# Side-chain swaps in a nanobody against a DUF5615 protein

The target is a DUF5615 domain-containing protein from a Chloroflexota bacterium.

Target sequence: MAAARLLLDAHIPKAVGEGLSRLGVAAVSVADWRGGDLRAADDATLLHAAAAEALVLVTFDLRTIPVLLKEWAETGQRHAGVVLVDDRTLRSGDVGPLVRALAGLVADVSADWTDRVVFLRKADPT

Starting nanobody, numbered sequentially: QVQLVESGGGLVQAGDSLRVSCAGSGFDFEYFLMGWFRQAPGKEREFVASIILEILDFYADSVRGRFTISRDNAESMMYLQMNSLKPEDTAVYYCAAQTELYRRRGFLERADYWGQGTQVTVSS

Structure prediction before any mutation:
């Protein structure tokens, strides 16, 4: 199994991607991915592009992305995984906590991320 | 400790409606995939419906259009509204909760927590 590669929502600070990289986690921001071609893309386009490149989408969008995921499930479309973040649990500016939570979530390189959807939870202290 | 407690089961006639409920405690209710399974005598437990957040609902083909799942995250409650009930809907209905928000086949087969079940009996 290959390690998960993350696509970070444009609202996620660049420092999160940099922190993940220092821990050996492959991550790219929507702001920089493909030279930024997709930073203004609607959610459906972003989800399709992430799926096509086998990227796990990390997003704070709890309005549009979940609705698209239901539609995809009902029509048999596959994706490479989605991590939903509720800003009441982890704010986009919480760089250290986000890095720790995301790194912990993807630490098991044998996990299958195909069609997986989870909420990001805070990492355990320690 | 996680607890899931079903209620609202009973005996009804074919064509009737019934609403069963599940109360959750001991976990961050809103961040779990919640769902209903059912088990008729002599059969394997089967998926009925599941819901993520308060809006992302999924149904088994046998109940689609007749059953509606909902949840109230503020009250840590989940519901199953069962309309146009048929004798083949007779089963013990189980509440389930899972941290993996897997959308469909197989994900609730691995649910982390289960309730005790509530009996629904539909007579002809």
């Amino acid at each position: 199994m290959a390690a998960a590669r993350l696509l970070l929502d444009a609202h996620i600070p660049k420092a999160v991607g940099e922190g993940l990289s220092r821990l050996g986690v492959a991550a790219v921001s929507v702001a920089d991915w493909r030279g930024g071609d997709l930073r203004a893309a609607d959610d459906a386009t972003l989800l399709h592009a992430a799926a096509a490149e086998a990227l796990v989408l990390v997003t704070f969008d709890l309005r549009t992305i979940p609705v698209l995921l239901k539609e995809w499930a009902e029509t048999g479309q596959r994706h490479a995984g989605v991590v939903l973040v509720d800003d009441r649990t982890l704010r986009s500016g919480d760089v250290g906590p986000l890095v720790r939570a995301l790194a912990g979530l993807v630490a098991d390189v044998s996990a299958d991320w195909t069609d997986r959807v989870v909420f990001l939870r805070k990492a355990d202290p320690t | 400790q996680v607890q899931l407690v079903e209620s609202g089961g009973g005996l009804v006639q074919a064509g009737d409606s019934l609403r069963v409920s599940c109360a959750g405690s001991g976990f961050d209710f809103e961040y779990f995939l919640m769902g209903w399974f059912r088990q008729a005598p002599g059969k394997e437990r089967e998926f009925v419906a599941s819901i993520i957040l308060e809006i992302l609902d999924f149904y088994a083909d046998s109940v689609r259009g007749r059953f509606t799942i909902s949840r109230d995250n503020a009250e840590s409650m989940m519901y199953l509204q069962m309309n146009s009930l048929k004798p083949e809907d007779t089963a013990v209905y189980y509440c389930a909760a899972q941290t993996e928000l897997y959308r469909r086949r197989g994900f609730l087969e691995r649910a982390d927590y289960w309730g005790q079940g509530t009996q629904v009996t539909v007579s002809s």

All structures and effects here are computed predictions of the interface, not measurements.

## CDR contacts with the strand and helix

Round 1 makes two swaps in the nanobody's CDR3, E100Q and L101Y. E100 forms a salt bridge with target R116, while L101 hydrogen-bonds backbone to backbone with target V117 and packs against the V117–F119 strand. The pair is predicted to impair binding and is dropped. No reliable pose emerges, so either lost charge or added bulk could be responsible.

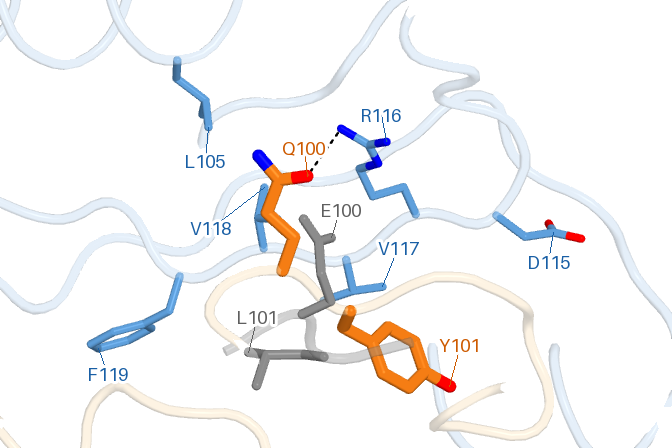
E100Q and L101Y beside target R116–F119, with old side chains gray, new ones orange and target residues blue. The close-ups each come from a single predicted structure, whose polar contacts are dashed; a bond that most other predictions lack is treated as absent in the text.

Round 2 combines D28E in CDR1 with L53Q in CDR2. D28 pairs with target R121, and L53 rests on target P66 and F119. The predicted effect is negative, and neither swap stays. The pose is uncertain, but polar glutamine may suit that nonpolar patch poorly.

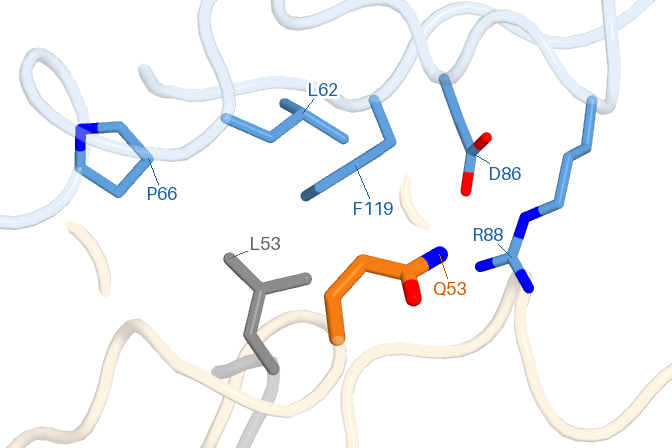
L53Q beside target L62, P66 and F119.

Round 3 tests T99K in CDR3, where threonine only grazes target V118. The modelled interface improves, making this the running best. K99 packs against target R121, so its longer reach probably outweighs the like charges.

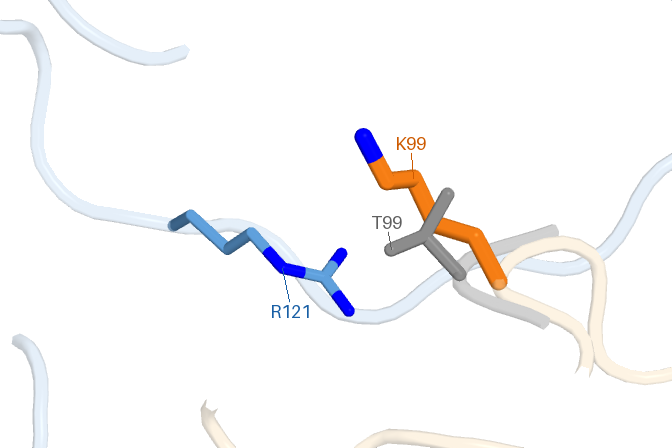
T99K beside target R121.

Round 4 makes L53I and I55F in CDR2. L53 lies against target P66 and F119, while I55 has no consistent partner. The pair is predicted to destabilize the complex strongly and is discarded. Without a dependable pose, the cause is unclear.

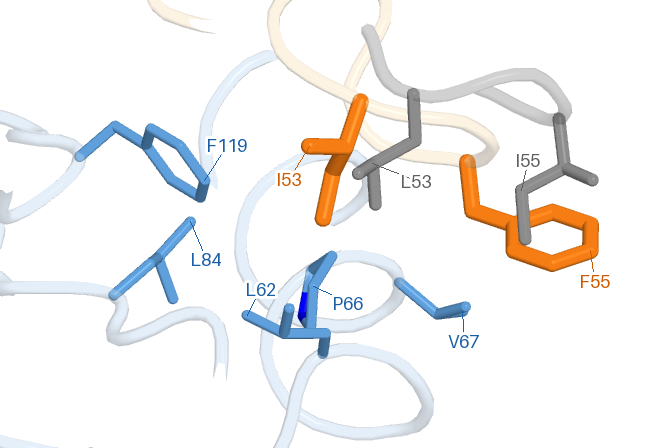
L53I and I55F beside target P66, V67 and F119.

Round 5 pairs F58I in CDR2 with Y102D in CDR3. F58 packs against target K70 and E74, and Y102 against target L69, A73 and V117. The modelled interface deteriorates sharply, so both are dropped. No pose is convincing, though a charge among those nonpolar residues is plausibly costly.

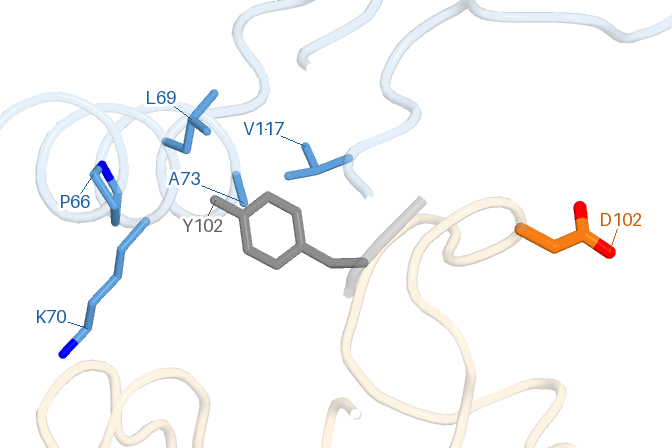
Y102D, overlaid on the earlier pose, beside target L69, A73 and V117.

Round 6 tries L101M alone, replacing the leucine on the target's V117–F119 strand. It is predicted to impair binding and is not kept. Methionine is also hydrophobic, and the uncertain pose offers no explanation.

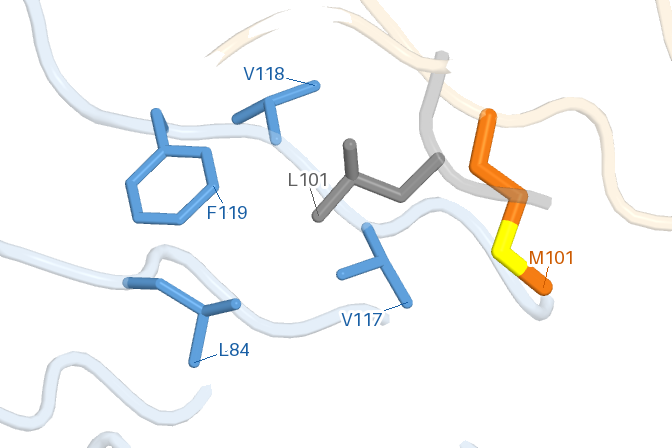
L101M beside target V117, V118 and F119.

Round 7 combines L53I, at the contact with target P66 and F119, with R104T in CDR3, where arginine brushes target D115. The predicted effect is negative, and the running best stands. I53 retains only P66, and T104 has no steady partner. The nanobody shifts, losing hydrogen bonds to target T89 and K70, which may outweigh its new packing elsewhere.

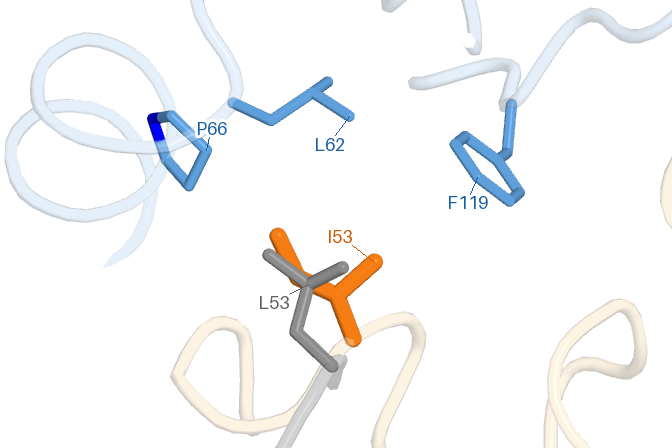
L53I beside target L62, P66 and F119.

## Charged contacts and nonpolar surfaces

Round 8 makes D28T and D57T. D28 forms a salt bridge with target R121, and D57 in CDR2 forms both a salt bridge and a backbone hydrogen bond with target K70. The swaps are predicted to impair binding severely and are dropped. No trustworthy pose results; losing the charge pairing is a likely cause.

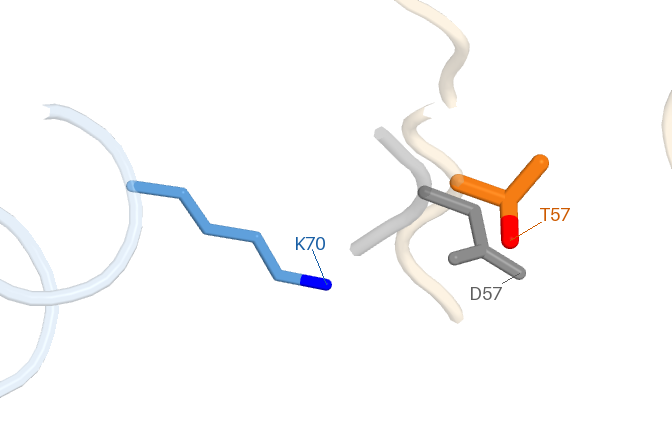
D57T beside target K70.

Round 9 tests L101R, again at the leucine covering target V117–F119. The predicted effect is strongly negative, so leucine stays. The pose is unresolved, but a positive charge probably fits badly on this nonpolar stretch near target R116.

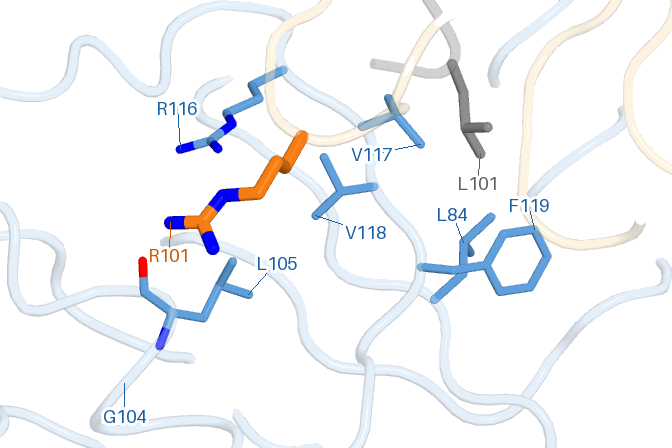
L101R, overlaid on the earlier pose, beside target R116–F119.

Round 10 joins I55F with Y102M. I55 lacks a steady contact, while Y102 lies against target L69, A73 and V117. The modelled interface improves greatly, and both enter the running best. F55 reaches target V67, and M102 keeps L69 and V117 while adding a backbone hydrogen bond to V117. Flexible methionine may let the backbones approach, although neither swap is isolated. Round 4 shows that I55F fares differently with another partner.

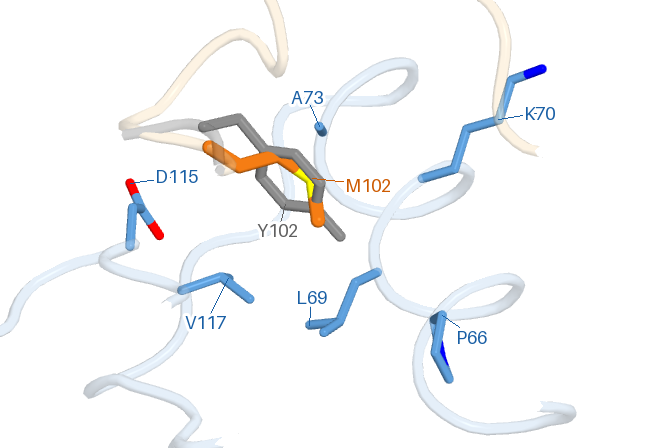
Y102M beside target L69, A73 and V117.

Round 11 makes Y31H in CDR1 and I52M in CDR2. Y31 hydrogen-bonds to target D86, T89 and R121 and packs against F119; I52 has no regular partner. The pair is predicted to stabilize the complex and is carried forward. H31 retains D86 and F119, and M52 grazes target P66 and L84. Nanobody E30 regains its starting salt bridge with target R88, which may offset the lost hydrogen bonds despite lying near negative D86.

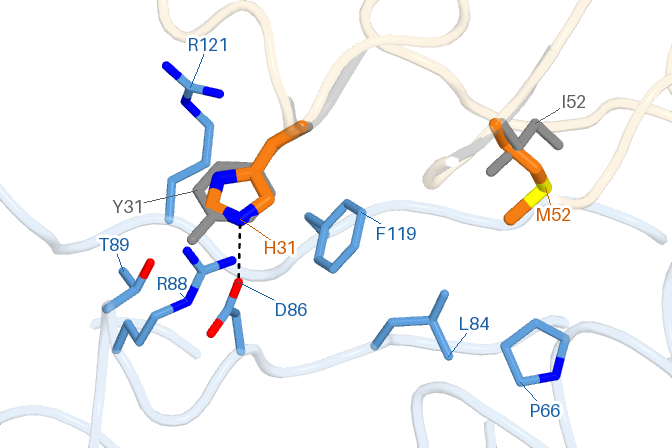
Y31H and I52M beside target P66, L84, D86 and F119.

## CDR3 and its neighbouring loops

Round 12 tries R103N in CDR3. R103 hydrogen-bonds to the backbone of target D112 but sits near positive R116. Predicted binding is essentially unchanged, and arginine stays. N103 only skims target D115 and R116, so the lost bond and relieved repulsion may cancel.

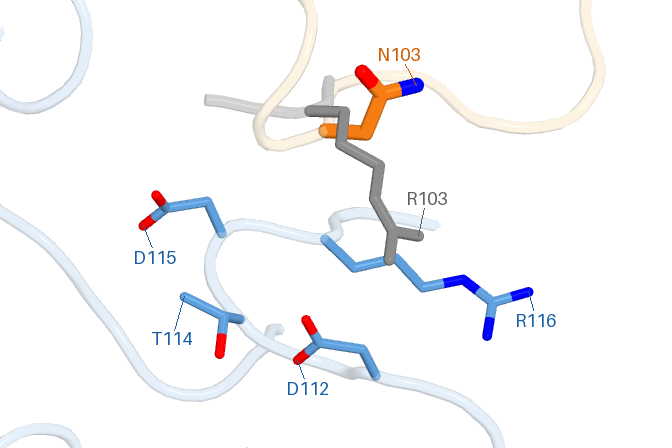
R103N beside target D112, D115 and R116.

Round 13 combines L53I and L101M, replacing the leucines on target P66 and F119 and on the V117–F119 strand. The predicted effect is positive, and both are kept. I53 adds target L62, while M101 holds V117 and its backbone bond but releases V118 and F119. Nanobody M52 now packs against those residues. This sharing of the surface may explain why swaps that were unfavorable before M52 arrived are favorable here.

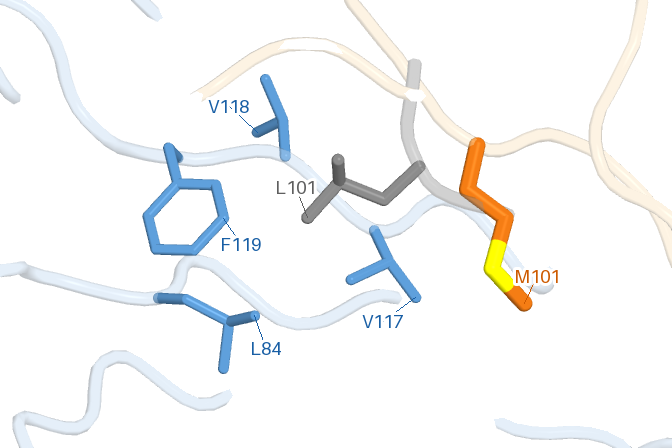
L101M beside target V117, V118 and F119.

Round 14 makes E100L and R103P. E100 pairs with target R116 and packs against V118, while R103 now just brushes target D115. The modelled interface deteriorates markedly, and both are dropped. L100 keeps only V118, and P103 grazes D115 and R116. The missing salt bridge is a likely cost, though proline may also constrain the loop.

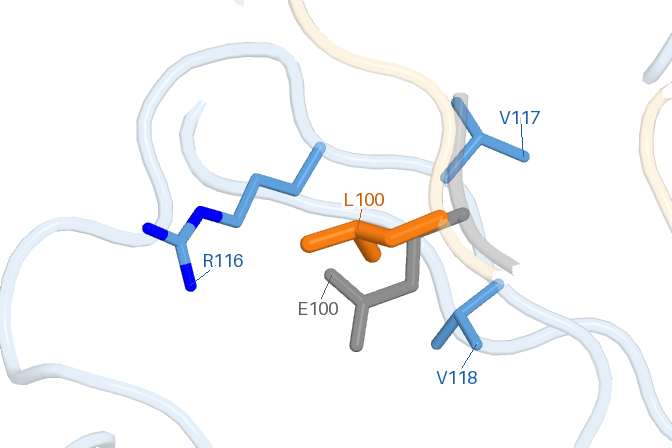
E100L beside target R116, V117 and V118.

Round 15 pairs F32L in CDR1 with F58Y. F32 lightly contacts target R121, and F58 rests on target K70 and A73. The swaps are predicted to destabilize the complex greatly and are not kept. Y58 preserves its contacts, L32 has no steady ones, and nanobody E30 loses its bridge to target R88. These changes only partly explain so large an effect.

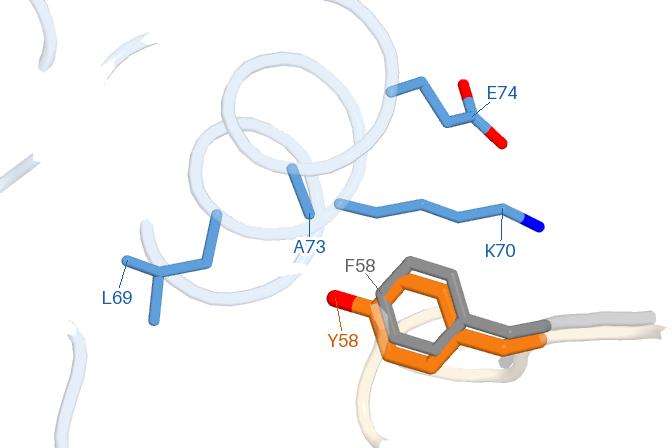
F58Y beside target K70, A73 and E74.

Round 16 tests K99R and R105S in CDR3. K99 now only skims target V118 and R121, and R105 has no stable partner. The pair is predicted to improve binding and joins the running best. R99 packs against R121 despite their like charges, while S105 stays free. Nanobody R104 gains packing against target G76 and D115, though near positive R78, so the benefit may be partly indirect.

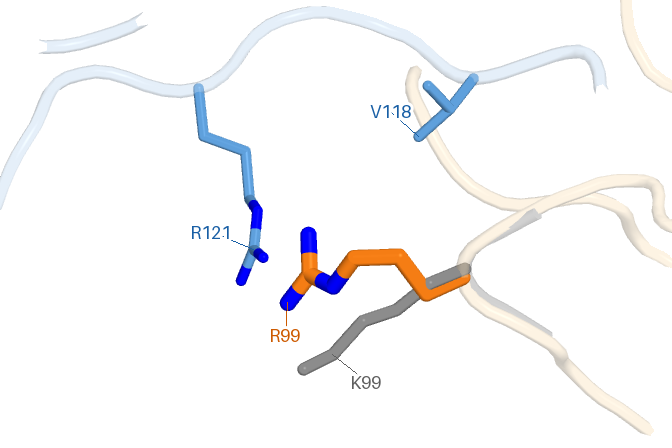
K99R beside target V118 and R121.

## CDR2 at the target helix

Round 17 combines D57L with R99Q. D57 holds target K70 through a salt bridge and a backbone hydrogen bond, and R99 lies against target R121. The predicted effect is strongly negative, and both are discarded. Q99 hydrogen-bonds to R121, but L57 scarcely reaches K70, and the pose shifts. Together with round 8, this suggests that the aspartate anchors CDR2, although it is never swapped alone.

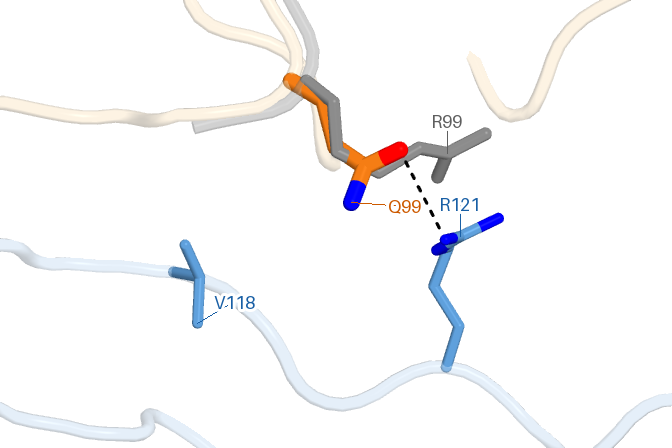
R99Q beside target V118 and R121.

Round 18 tries L56W in CDR2, where leucine packs against target L69 and K70. It is predicted to impair binding substantially, so leucine remains. W56 adds target V117, but nanobody I53 loses target L62, D57 loses its backbone bond to K70, and E100 loses packing against R116. The large ring probably displaces its neighbours.

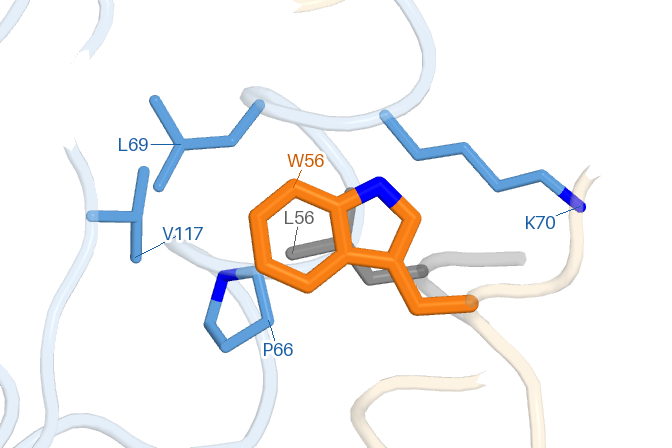
L56W beside target L69, K70 and V117.

## The interface as a whole

The best design comes from round 16 and carries Y31H, I52M, L53I, I55F, T99R, L101M, Y102M and R105S. It has a confidently modelled interface and is predicted to bind far better than the starting nanobody.

Final sequence: QVQLVESGGGLVQAGDSLRVSCAGSGFDFEHFLMGWFRQAPGKEREFVASIMIEFLDFYADSVRGRFTISRDNAESMMYLQMNSLKPEDTAVYYCAAQREMMRRSGFLERADYWGQGTQVTVSS

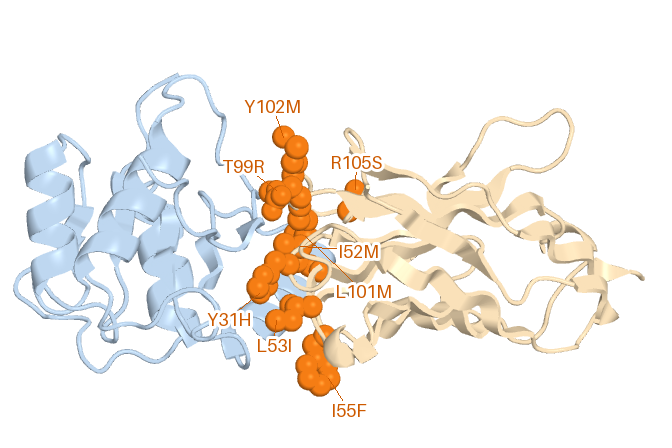
The final complex, with the target pale blue, the nanobody pale orange and side chains that differ from the start as orange spheres.

The predictions favor a hydrophobic core. Nanobody M52, I53, F55, L56 and F58 cover the target's P66–A73 helix, L62, V118 and F119, while M101 pairs its backbone with target V117. Methionine at 102 is favored together with F55, and the best choices at 53 and 101 depend on neighbouring residues.

Around this core, the predictions favor acidic side chains at nanobody positions 30, 57 and 100, facing target R88, K70 and R116. H31 supplies a hydrogen bond to target D86, R104 pairs with target D115, and a long side chain at 99 reaches target R121.

They disfavor arginine at 101 and tryptophan at 56. Paired swaps also caution, less directly, against glutamine at 53, aspartate at 102 and removing the negative charge at 57 or 100.